Side-chain replacements in a minibinder against an acyl-CoA thioesterase

The target is the acyl-CoA thioesterase of a Candidatus Aminicenantes bacterium.

Target sequence: MYTKFDSEIIVRPSEIDINRHVHQSVYFDYVLFARWDQMKRCYKMSMEEFFKRGYSWATKSAYFEFNKPIFLGDKIIVRTWVEGAKQKSVKVCFQILKKETEKIAAEGYFVYVLINAKTGKPENIPEDIIKIYSV

Starting binder: SEERRAELRRRFRDLYFSFNRFIRSAAERSGGARFEADDDDDGGRGRYRLELSDFDDDDEEFRKALRRYLARAQEIARLLS

A model of the two together, with the target as the first chain:
Amino acid sequence: MYTKFDSEIIVRPSEIDINRHVHQSVYFDYVLFARWDQMKRCYKMSMEEFFKRGYSWATKSAYFEFNKPIFLGDKIIVRTWVEGAKQKSVKVCFQILKKETEKIAAEGYFVYVLINAKTGKPENIPEDIIKIYSV
Amino acid sequence: SEERRAELRRRFRDLYFSFNRFIRSAAERSGGARFEADDDDDGGRGRYRLELSDFDDDDEEFRKALRRYLARAQEIARLLS
């Protein structure tokens, strides 16, 4: 039911450790960037627009499986899709793929909770926001 | 102006990314993050799991940082209106 969306990322030299591998903490940033890009480009509702409506998304949990290193010069695709939604949260699955071989360098999921921007507390997801993510 | 709006969007993005890194660091410091390397010890493969409490009111430092982030983000969002 849920559509998979892709973001292409080019590995930058500053992201490489001395062994020419992308540091694992950077994989977290790749997924963060991909969701930022896809929310605006694919779901047509940016993080700024959520704030204007009085909401923010926050990470509640995350899971990564690191399968293969990423090297300088690699092109990667971060693919994400919604797996499901609960009353206050959305589970978003991802794969980080090496573009040229299509092999999975890492995969997993994030659980994001909807936060009331004034109170800082989790809030029920309004139906129209559920519709935005039901593509 | 368009230059002002572009700057505000960059600041909002930077703020949002910084807060998400803070969330990860906070979970790691509080014992809510766990890395399990593969048994063959190849130095790079493994599983990483991060859990953040449901924004527990007892963690004043986290709550203070969260409130600061939300206030700054909301101000930028209003300026972009």

Every structure and every shift in binding described here is computed, not measured.

The first mutant modeled is R13Q, and it appears to leave binding unaffected. Arginine and glutamine at this position in the binder's first helix both rest against target W36, which suggests that the contact needs no positive charge. The starting design remains the incumbent, the best design so far and the base for each new mutant.

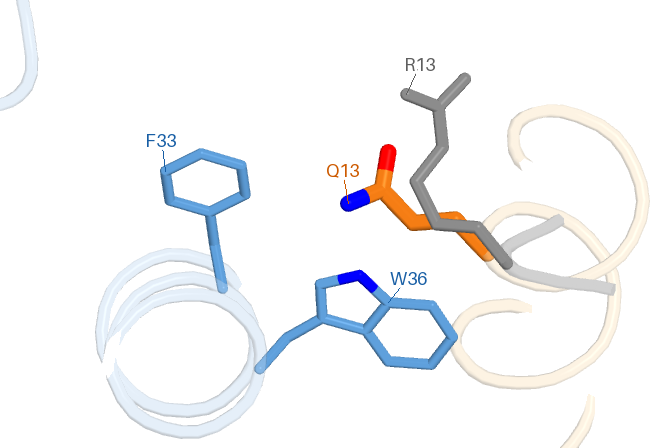
R13Q beside target F33 and W36, with the old side chain in gray, the new one in orange and target residues in blue. These views use one predicted model apiece and draw its polar contacts as dashes; the text goes by what most predictions agree on, which may be fewer bonds.

The thing to know about F35L/R49L/L70M is that it weakens the predicted interaction. On the binder's strands, L35 gives up the phenylalanine's contact with target F66 and only grazes target Q24, while L49 loses a hydrogen bond to target Y109. In the second helix, M70 adds contact with target S56 and I115. The strand losses may outweigh that gain, and the mutant is dropped.

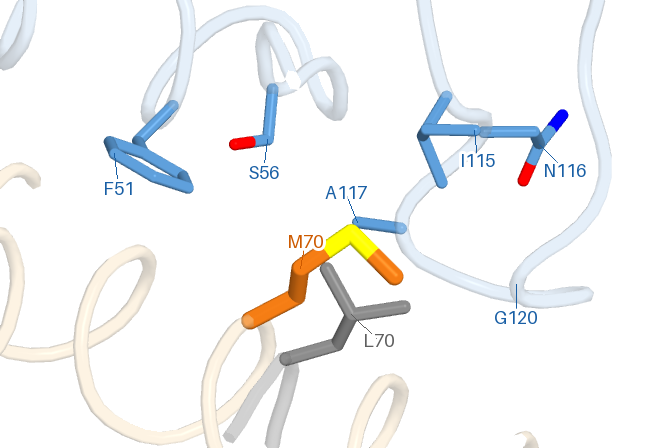
L70M among target F51, S56, I115 and A117.

For predicted binding, R24M/D54E/A77L is inconsequential. Binder M24 loses the arginine's hydrogen bond to the backbone of target S25, and loop position 54 has little contact either way. Binder L77 extends beyond target F51 to E48 and K52. Gain and loss may cancel, and the incumbent stays.

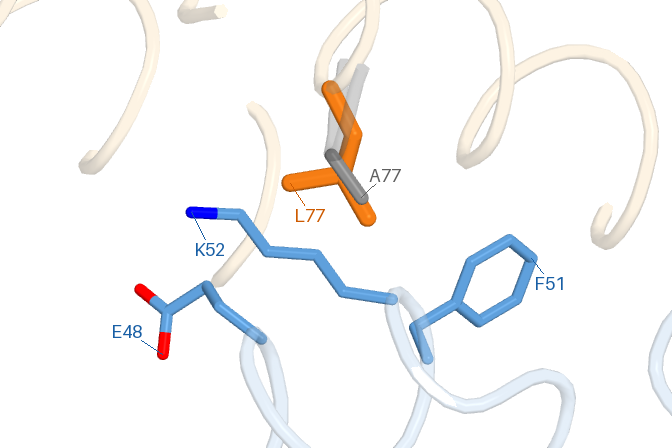
A77L with target E48, F51 and K52.

With R9Y/L50N/L70S, modeled binding weakens sharply. Binder Y9 removes a positive charge near target K40 and meets target W36 and E48. However, N50 on the second strand loses contact with target S61, although its backbone still pairs with target A62. Binder S70 trades contact with target F51 for a hydrogen bond to target S56, and binder Y69 also leaves that ring. Exchanging leucines for polar residues is the likely cost, and nothing is kept.

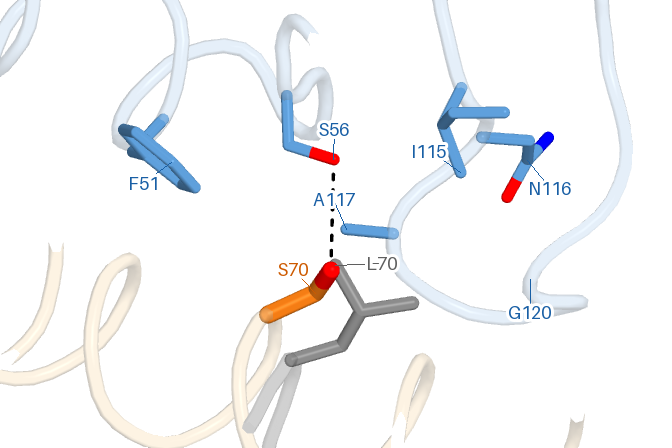
L70S among target F51, S56, I115 and A117.

Built from the incumbent, F12V/L50G/A73R is predicted to be the weaker binder. The smaller V12 no longer reaches target W36 or M47, and G50 keeps its backbone pairing but loses target S61. Binder R73 hydrogen-bonds to target S56 and the backbone of target F51 and Y55, yet binder Y69 and L70 both come away from F51. Glycine's poor fit in a strand or crowding by arginine could be responsible. The mutant is set aside.

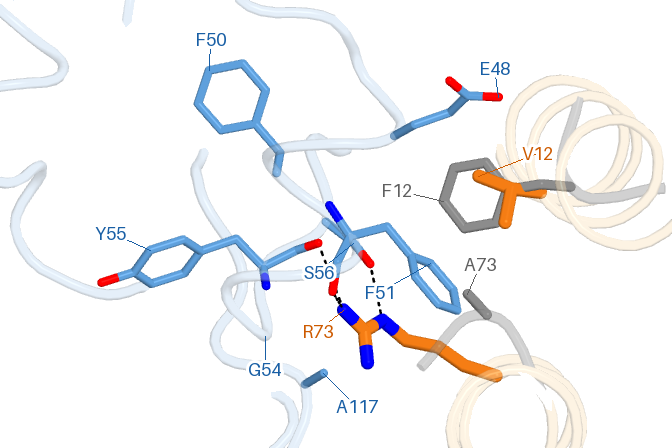
A73R and F12V with target E48, F51, G54, Y55 and S56.

Modeled next is F17L/G46N/Q74I, which appears to leave binding as it was. Binder L17 keeps target L32 but lets go of F33 and W36, while binder I74 adds target A117. At binder position 46, asparagine preserves the backbone hydrogen bond to target F66, a bond that requires no particular side chain. The incumbent is unchanged.

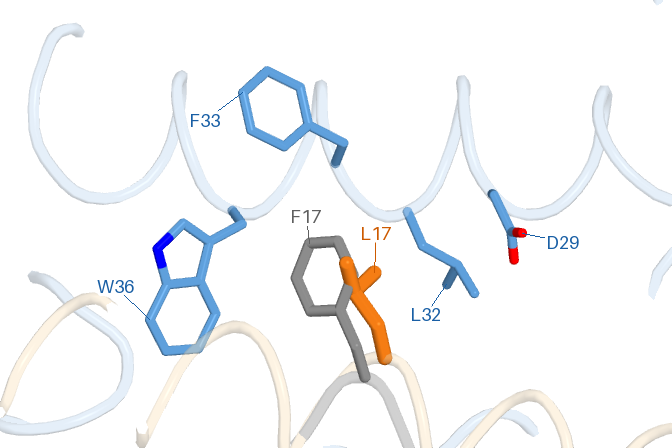
F17L near target D29, L32, F33 and W36.

The point about R21M/R45Y/L70V is that it greatly weakens the computed interaction. Uncharged M21 cannot keep the binder's salt bridge to target D29. In the loop, Y45 shifts from target F66 toward K68 and P69, and the shorter V70 loses target F51. The missing polar partner for D29 and the thinner packing are both plausible causes, which this mutant cannot separate. It is discarded.

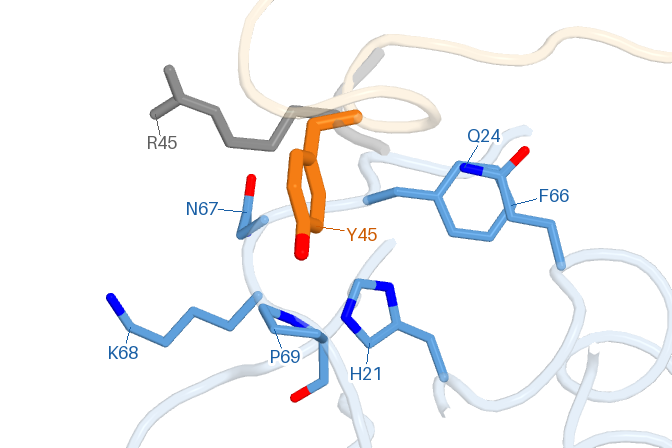
R45Y beside target F66, N67, K68 and P69.

For predicted binding, N20Q is beneficial. Asparagine in the binder's first helix already touches target L32 and hydrogen-bonds to target T59. Glutamine retains these contacts and adds hydrogen bonds to the backbone of target W57 and T59. Its extra methylene probably brings the amide within reach of that strand's main chain. As the only replacement, it earns the credit, and this mutant becomes the incumbent.

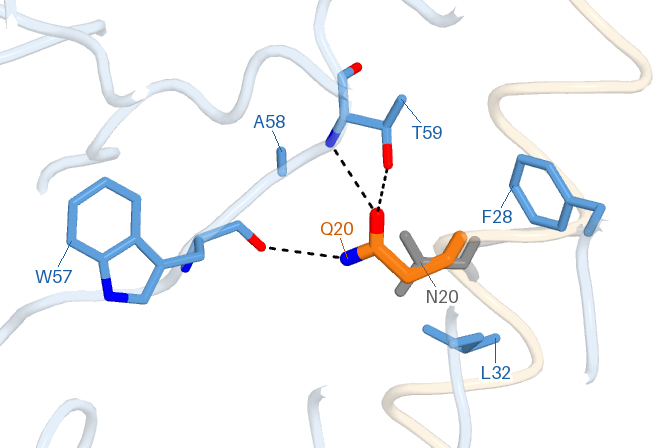
N20Q with target L32, W57, A58 and T59.

With G43P, computed binding holds steady. Neither glycine nor proline in this binder loop makes lasting contact with the target, and stiffening the chain here brings no evident advantage. Glycine stays.

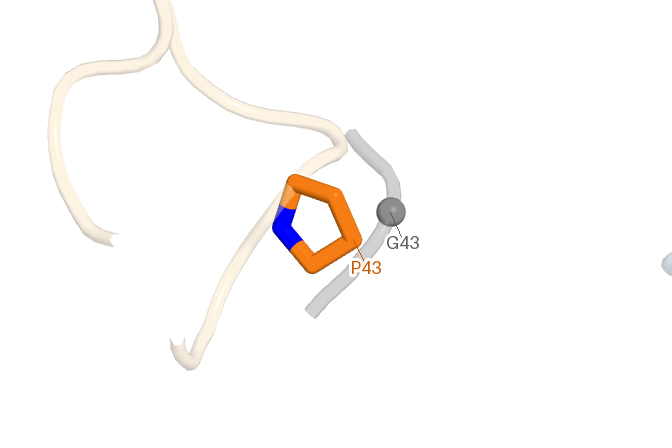
G43P, with no target residue near enough to draw.

The D42S mutant of the incumbent is predicted to be neither stronger nor weaker. This binder loop position does not engage the target with either side chain, so its negative charge seems to matter little. The mutant is not adopted.

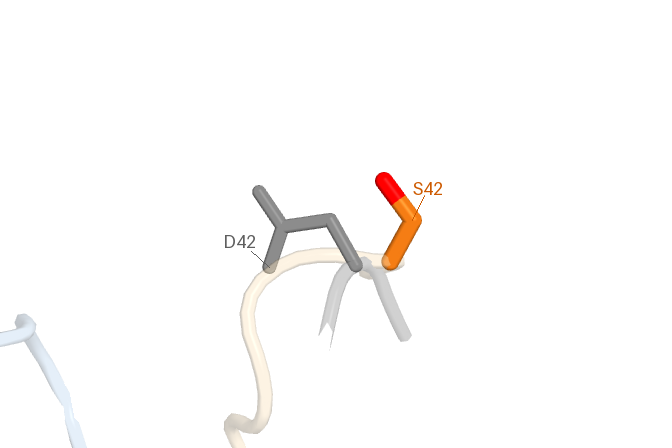
D42S, with no target residue within drawing range.

What is modeled now is F12L/D42S/G44L, and it appears to enhance binding. Binder L44 keeps the backbone hydrogen bond to target Q24 and lays its new side chain against target H21 and P69. Binder L12 holds target E48 and F51 while releasing W36 and M47. Nearby, binder R9 forms a salt bridge with target E48 and binder Y16 reaches target F51.

Since D42S did nothing alone, the gain probably comes from the added nonpolar surface at 44, the rearrangement around 12, or both. All three replacements join N20Q in the new incumbent.

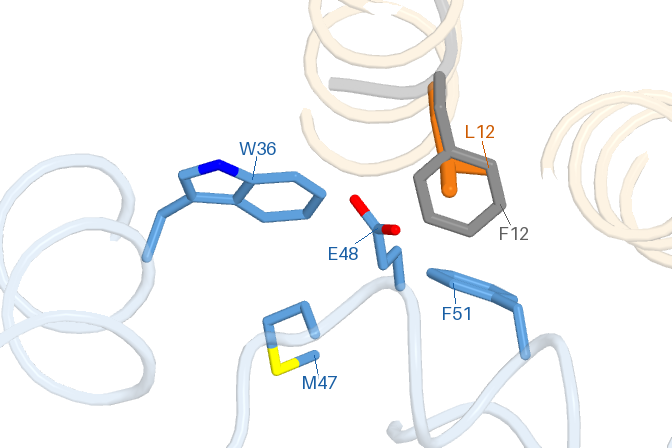
F12L with target W36, M47, E48 and F51.

The thing to know about Y16H/E51I/Y69F is that it weakens the modeled interaction. Binder H16 keeps target W36 and F51 but loses M47, and binder position 51 only brushes target K60 and S61 before and after. Without its hydroxyl, binder F69 cannot hydrogen-bond to target S56, and it no longer sits reliably on the target. Either aromatic replacement could loosen the fit on this side of the interface. The incumbent stands.

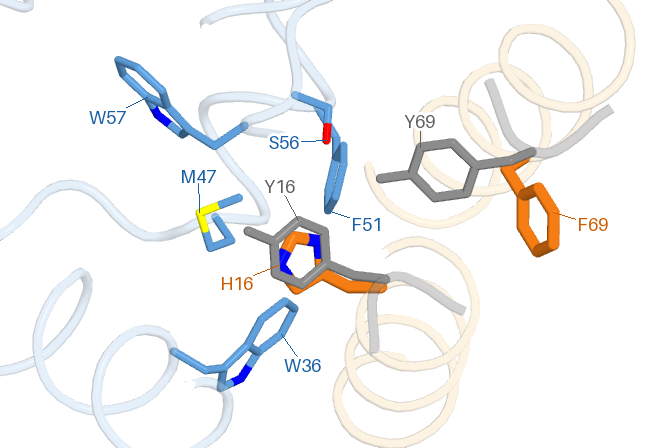
Y16H and Y69F with target W36, M47, F51 and S56.

For predicted binding, R13Q/F55D/Y69F makes little difference, and it is not kept. Binder Q13 still meets target W36, but D55 abandons the nonpolar patch of target A58, V113, I115 and P122, and binder F69 again disengages. Small gains elsewhere, such as binder L12 reaching target W36, do not clearly explain this tolerance. Because Y69F is tolerated here, Y16H becomes the likelier cause of the previous loss.

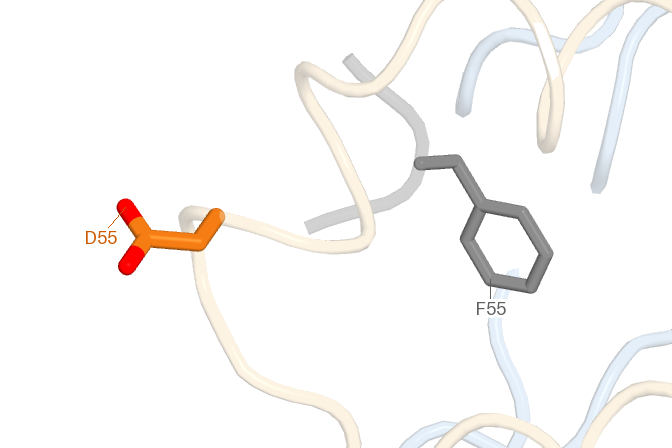
F55D, with the old binder laid onto the new pose and no target residue close enough to show.

With A77L, expected binding holds steady. In the incumbent, the binder's alanine already touches target F51 and K52, and leucine finds no new partner. The extra bulk seems to offer nothing, so alanine stays.

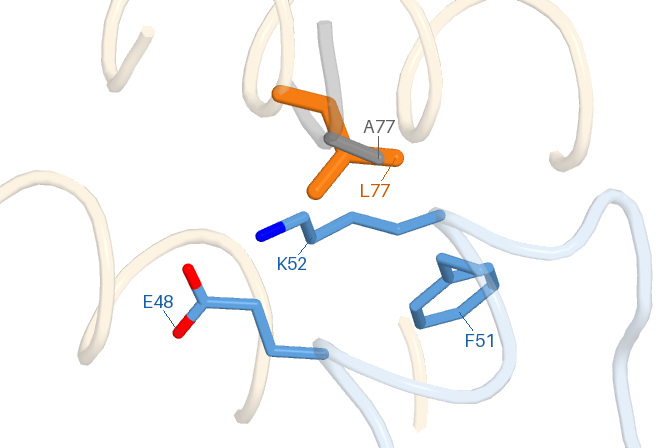
A77L beside target E48, F51 and K52.

Rebuilt on the current incumbent, R13Q is predicted to bind neither better nor worse. Contact with target W36 again survives, probably because either side chain can offer its methylene groups to the ring. Arginine is retained.

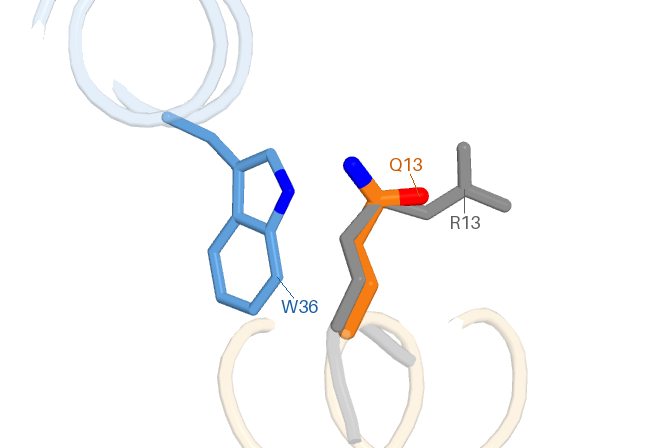
R13Q next to target W36.

When R21H is modeled, it appears to leave binding unaffected. The binder's salt bridge to target D29 becomes a hydrogen bond from histidine. A polar partner may therefore be enough for this carboxylate, something the earlier methionine could not supply. The incumbent stays.

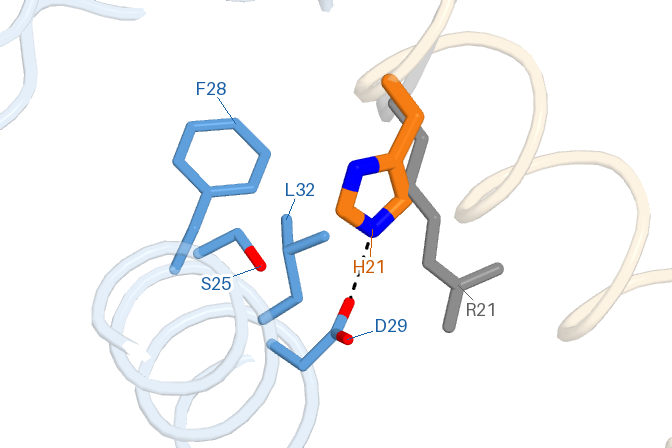
R21H with target S25, F28, D29 and L32.

The best design overall is F12L/N20Q/D42S/G44L. It is predicted to bind better than the starting design, and its interface is modeled with confidence.

Final binder: SEERRAELRRRLRDLYFSFQRFIRSAAERSGGARFEADDDDSGLRGRYRLELSDFDDDDEEFRKALRRYLARAQEIARLLS

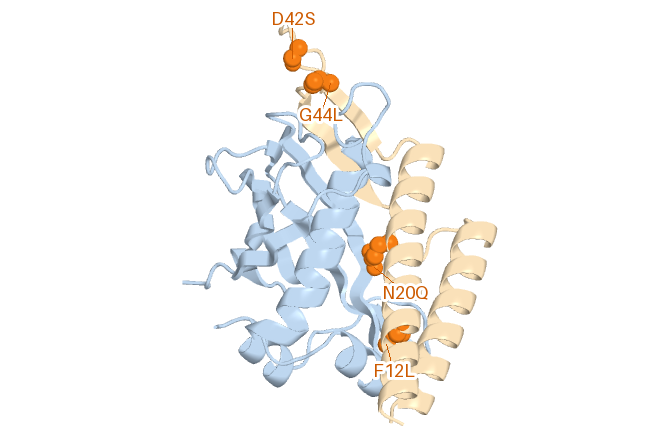
The final complex, with the target in pale blue, the binder in pale orange and side chains that differ from the start as orange spheres.

The predictions favor a binder whose second strand pairs, through the backbone of positions 46, 48, 50 and 52, with target F66, F64, A62 and K60. In the first helix, the clearest preference is for glutamine at 20, long enough to hydrogen-bond to the backbone of target W57 and T59. Position 21 appears to want a hydrogen-bond donor for target D29, and tyrosine at 16 suits the nonpolar surface of target W36, M47 and F51. Leucines at binder positions 12 and 44 are favored together, the former by target F51 and the latter by target H21 and P69.

The predictions also favor keeping binder L50 and L70, and caution against small or polar residues there. Leucine at 35 or 49, histidine at 16, methionine at 21 or 70, valine at 12 and arginine at 73 are suspect too, although all these warnings rest on combined replacements. Binder positions 13, 42, 43 and 77 accept the replacements tried with little predicted effect.